The target is an FCP1 homology domain-containing protein from the Parcubacteria group.

Target sequence: MLKSLGVDLGNVIIDHVGFGTTREFVRNGDYNSIPAVPGVFEALRQLNQLKFSSNIFVVYNATNVADQKIISWLQYHNFFKKTGISTEMVMRTQNGRDKSALCKKFGATHFIDDRLEALSYLIGKVENLYLLRPQQTEVKQHQRFLPLVQQVSSWNEVIQLLLP

Starting nanobody, numbered sequentially along the chain: EVQLLESGGGLVQPGGSLRLSCAASGFTFSLFWMSWVRQAPGKGPEWVSGITGSESYPYYADSVKGRFTISRDNSKNTLYLQMNSLRAEDTAVYYCARVRPRGGEIIFEYRGQGTLVTVSS

All structures and effects on binding here are computed, so they are plausible estimates rather than measurements.

What does W33Y+E55A do? It shrinks the binder's Trp33 in CDR1 and removes the charge of Glu55 in CDR2. The starting design, which is the current lead, has no reliable pose, so none of its residues has known contacts.

Result: The variant is a poorer predicted binder. It also lacks a reliable pose, leaving the cause open.

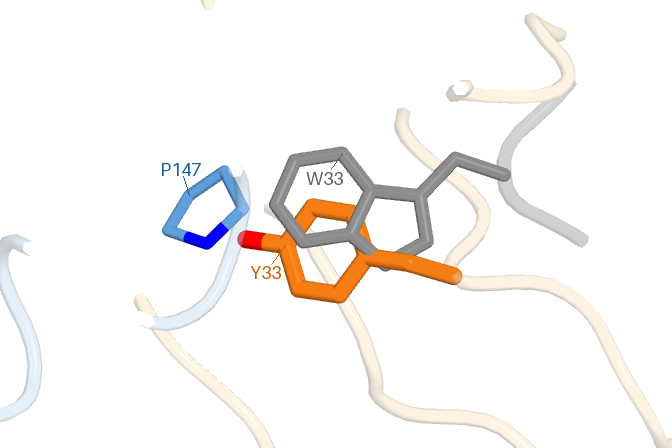
W33Y near target Pro147, with the old side chain gray, the new one orange and target residues blue. Each close-up shows one of several predicted models, with close polar atoms joined by dashes; only those that persist from model to model count as bonds in the text.

How does T28R fare, replacing a small polar CDR1 residue with a long, positive one?

Result: It comes out behind in the prediction, with no dependable contacts to explain why.

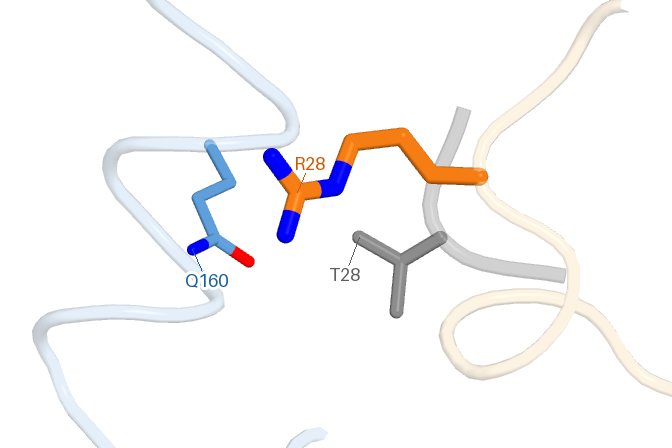
T28R near target Gln160.

What happens when Y57F removes the hydroxyl from Tyr57 in CDR2?

Result: The substitution is predicted to be neutral and is not kept. The pose stays uncertain, and the hydroxyl seems to matter little in this background.

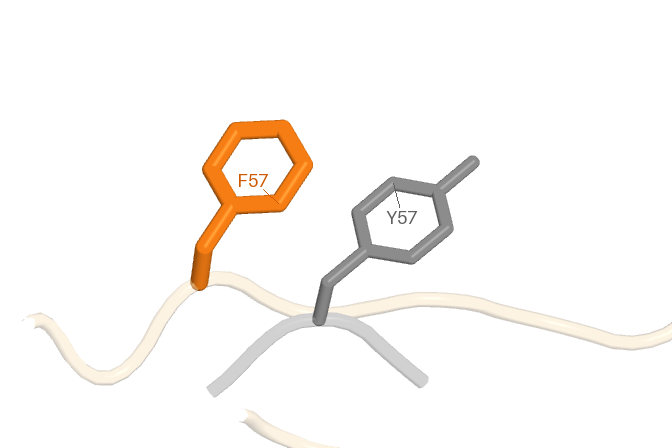
Y57F, with no target residue close enough to draw.

What does E55A do alone, trimming the acidic CDR2 side chain to a methyl group?

Result: It is expected to hurt. Removing this charge does not by itself settle the binder on the target.

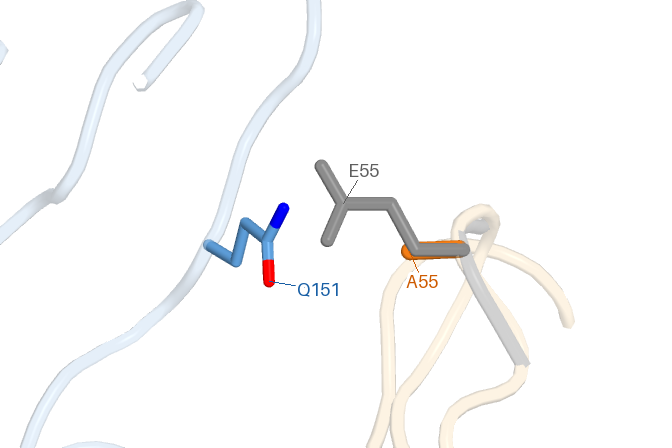
E55A near target Gln151, with the old binder laid onto the new pose.

How does F32R compare, trading an aromatic ring in CDR1 for a positive charge?

Result: It is predicted to diminish binding. Losing a hydrophobic surface may be the cost, though no trustworthy pose supports this.

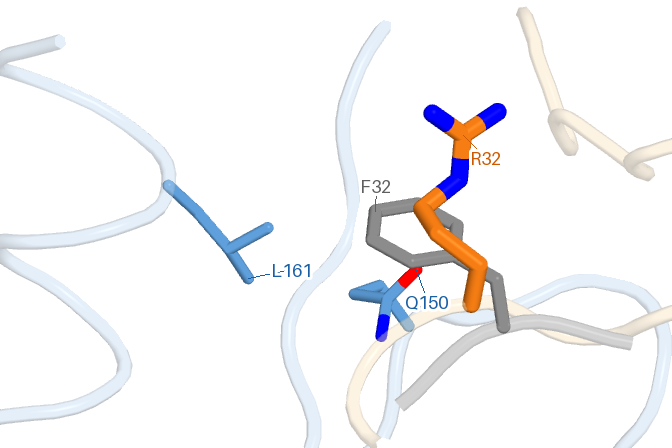
F32R near target Gln150 and Leu161.

What about L31S+R102N+G104L, which makes Leu31 in CDR1 small and polar while removing a charge and adding bulk in CDR3?

Result: The combination is predicted to be deleterious. Its placement is unresolved, and no single substitution can be blamed.

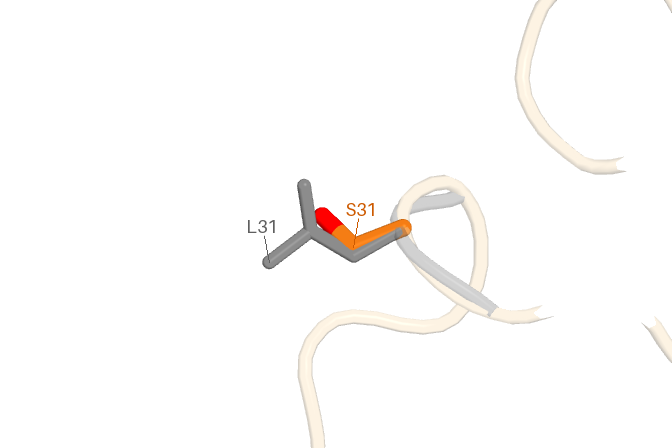
L31S, with the old binder laid onto the new pose and no target residue nearby.

What follows from P101I+R102Y+E105W, which gives CDR3 large hydrophobic side chains in place of a proline and two charged residues?

Result: This is a poorer predicted binder than the current lead. The extra hydrophobic surface yields no well-defined interface.

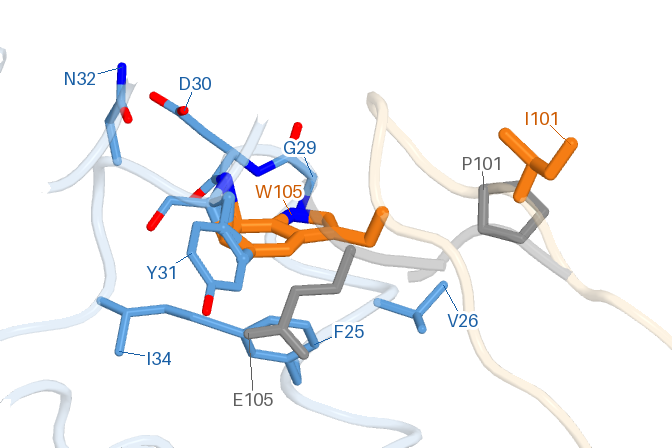
P101I and E105W near target Phe25, Val26 and Tyr31, with the old binder laid onto the new pose.

How does L31F+G104A fare, adding an aromatic ring to CDR1 and a methyl group to CDR3?

Result: The pair falls behind in the prediction, for reasons its uncertain pose cannot reveal.

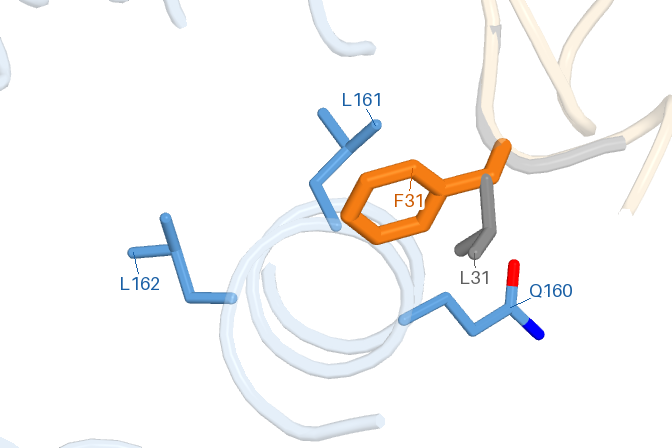
L31F near target Gln160, Leu161 and Leu162, with the old binder laid onto the new pose.

What does W33Y do alone, with the binder's Glu55 intact?

Result: It is expected to hurt, again without interpretable contacts. Each half of the first variant is therefore unfavorable in the starting design.

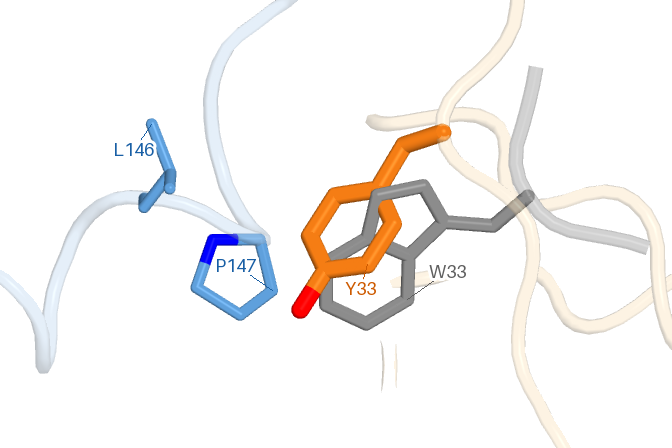
W33Y near target Leu146 and Pro147.

What is the effect of L31R+R102Y+G103V, which adds a charge to CDR1 and puts an aromatic ring and a branched side chain in CDR3?

Result: Binding is predicted to diminish, and no clear pose emerges.

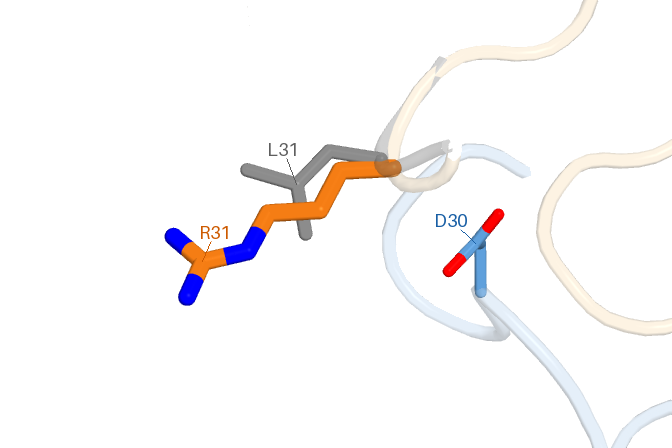
L31R near target Asp30, with the old binder laid onto the new pose.

How does P101Y compare, exchanging a rigid CDR3 proline for a large aromatic residue?

Result: It comes out behind in the prediction. Proline may help shape the loop, but the pose is too uncertain to tell. The starting design remains the current lead.

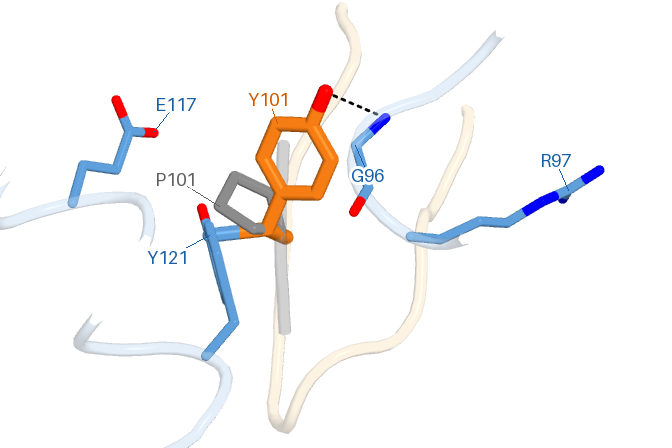
P101Y near target Gly96, Arg97, Glu117 and Tyr121, with the old binder laid onto the new pose.

What about Y57F+E105K, which pairs the earlier hydroxyl removal with a charge reversal in CDR3?

Result: The variant is a better predicted binder and becomes the current lead. It adopts a credible pose, in which the binder's Lys105 grazes target Leu148 and its Phe57 has no consistent partner. Because Y57F alone is neutral, E105K probably contributes, by itself or together with it. Such light contact explains little, but a less negative CDR3 may sit more easily near target Glu127.

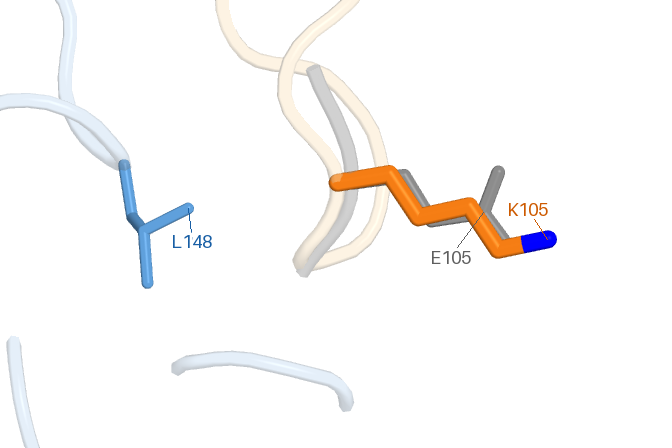
E105K near target Leu148.

What does T28D+G104A do? In the current lead, Thr28 in CDR1 brushes target Gln160, and Gly104 in CDR3 lies lightly against target Ile123, Gly124 and Leu148.

Result: It is predicted to be strongly deleterious, and the pose is no longer reliable. The new aspartate may be repelled by target Glu157, or CDR3 may need glycine's small size and flexibility. The two effects cannot be separated.

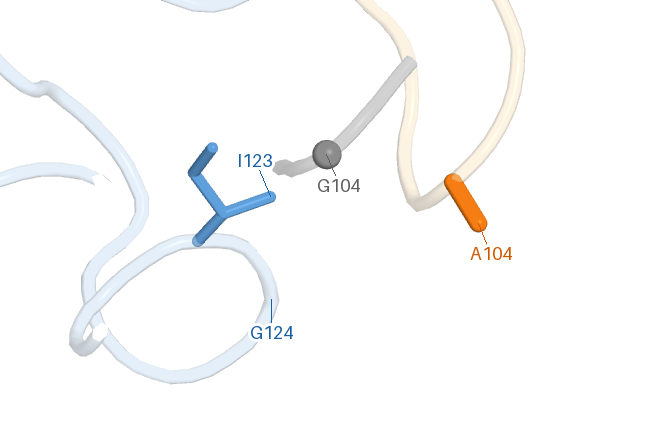
G104A near target Ile123 and Gly124, with the variant laid onto the earlier design's pose.

How does T28L fare, placing a longer, nonpolar side chain where the binder's Thr28 just reaches target Gln160?

Result: It is expected to help and joins the current lead. Leu28 now rests against target Gln160, probably because its greater reach lets it cover more of the glutamine side chain.

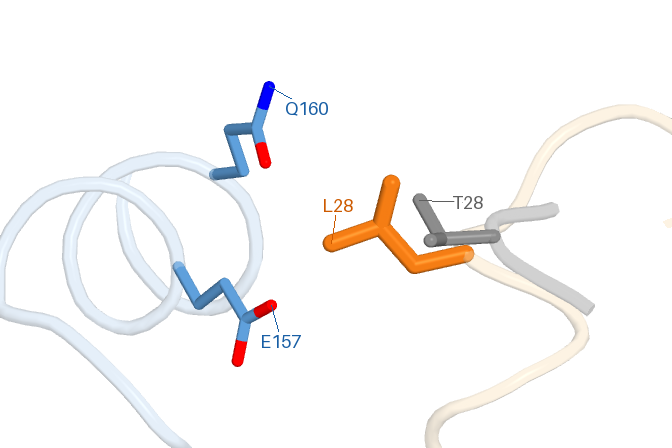
T28L near target Glu157 and Gln160.

What follows from R102N+G104L+K105R in CDR3? Arg102 lies against target Glu127 and forms a salt bridge with it. Gly104 skims target Ile123, Gly124 and Leu148, and the binder's Lys105 grazes that same leucine.

Result: The variant falls far behind in the prediction and has no dependable pose. Asparagine cannot keep the salt bridge, and leucine may crowd the space that glycine fits, though none of the three substitutions is tested alone.

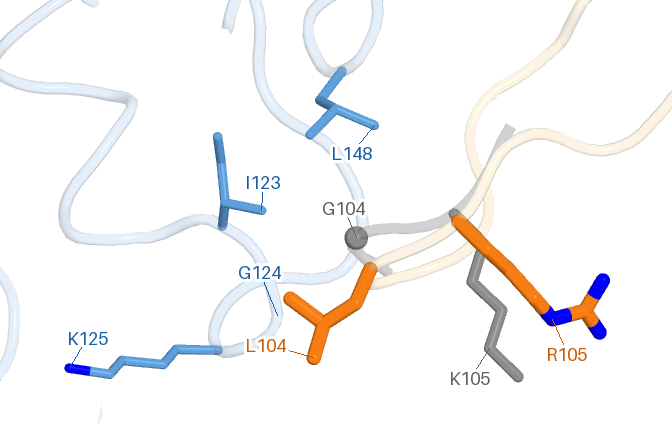
G104L and K105R near target Ile123, Gly124, Lys125 and Leu148, with the variant laid onto the earlier design's pose.

What is the effect of L28R+W33N+E55A? In CDR1, Leu28 rests on target Gln160 and Trp33 on target Pro147, while Glu55 in CDR2 makes only slight contact with target Gln136.

Result: It is predicted to boost binding greatly and becomes the current lead. The pose shifts. The binder's Arg28 keeps the contact with target Gln160, Asn33 hydrogen-bonds to the backbone of target Val149, and Ala55 nestles against target Gln151, hydrogen-bonding to it through its own backbone. Elsewhere in the binder, Leu31 gains contact with target Gln160, and Thr52 gains both packing and a hydrogen bond with target Gln151.

Smaller side chains at 33 and 55 may let the loops settle onto the target strand around Gln151. No single substitution can take the credit. Arg28 and Ala55 are each predicted to hurt the starting design, so their value seems to depend on the rest of the sequence.

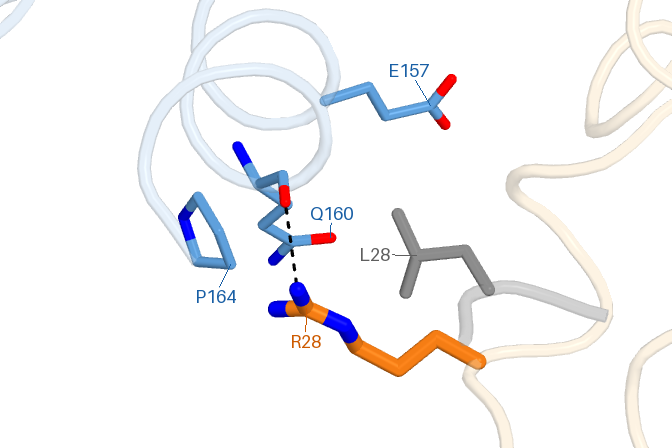
L28R near target Glu157, Gln160 and Pro164.

What happens when G53H adds a ring to CDR2, where Gly53 lightly contacts target Gln151?

Result: This is a far poorer predicted binder, with no trustworthy pose. Histidine may be too bulky here, or may distort the turn that positions the neighboring hydrogen bonds.

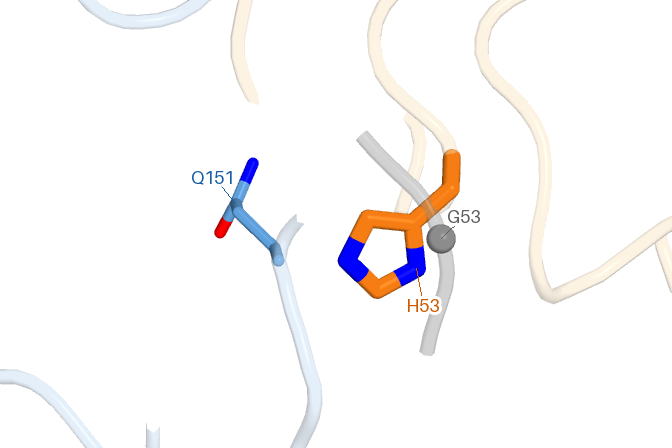
G53H near target Gln151.

How does T52S+R102I compare? Thr52 in CDR2 sits against target Leu146 and Gln151 and hydrogen-bonds to the latter, while Arg102 in CDR3 holds its salt bridge with target Glu127.

Result: The pair is expected to hurt and is not kept. The binder's Ser52 only brushes target Gln151, losing the hydrogen bond and the packing. Its Ile102 still touches target Glu127 but cannot pair with the charge. Either loss, or both, could account for the decline.

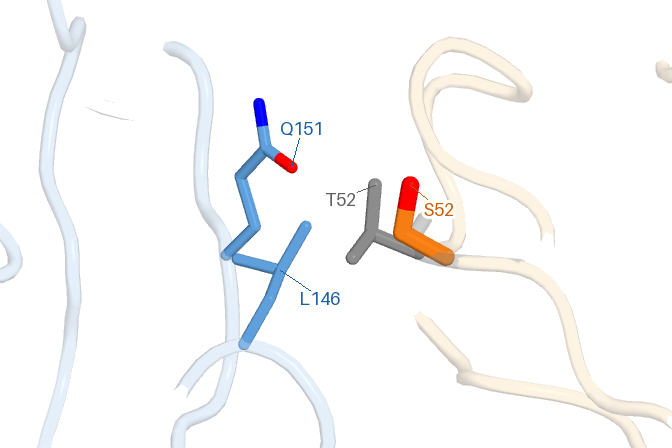
T52S near target Leu146 and Gln151.

The best design overall carries T28R+W33N+E55A+Y57F+E105K. It is a far better predicted binder than the start, with a confidently modelled interface.

Final sequence: EVQLLESGGGLVQPGGSLRLSCAASGFRFSLFNMSWVRQAPGKGPEWVSGITGSASFPYYADSVKGRFTISRDNSKNTLYLQMNSLRAEDTAVYYCARVRPRGGKIIFEYRGQGTLVTVSS

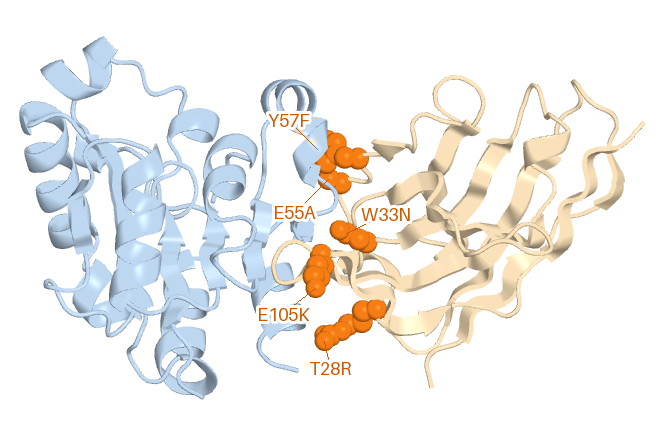
The final complex, with the target pale blue, the binder pale orange and the side chains that differ from the start as orange spheres.

The predictions favor a binder that covers the target from Leu146 to Ser153, with CDR2 gathered around target Gln151. In that loop, Thr52 supplies a hydroxyl and packing, while small Ser54 and Ala55 offer backbone hydrogen bonds, and Ser54 also bonds to target Ser153 and Glu157. The binder's aromatic Phe57 and Tyr59 together cover the nonpolar target residues Pro134, Val139, Leu146 and Pro147.

In CDR1, the favored arrangement has a compact, polar Asn33 facing the target backbone. A long side chain at 28 and hydrophobic Leu31 and Phe32 meet the target helix bearing Gln160 and Leu161. In CDR3, Pro101 lies across target Leu148 to Gln150, and Ile106 rests on target Pro147. A positive Arg102 and the backbone of Gly103 in the same loop engage target Glu127, and lysine appears preferable to glutamate at binder position 105.

The predictions argue against bulk at binder position 53 and, in the starting design, against arginine at 32 or tyrosine at 33 or 101. Replacing the binder's Leu31, Thr52, Arg102, Gly103 or Gly104 also looks risky, although that evidence comes only from combined substitutions.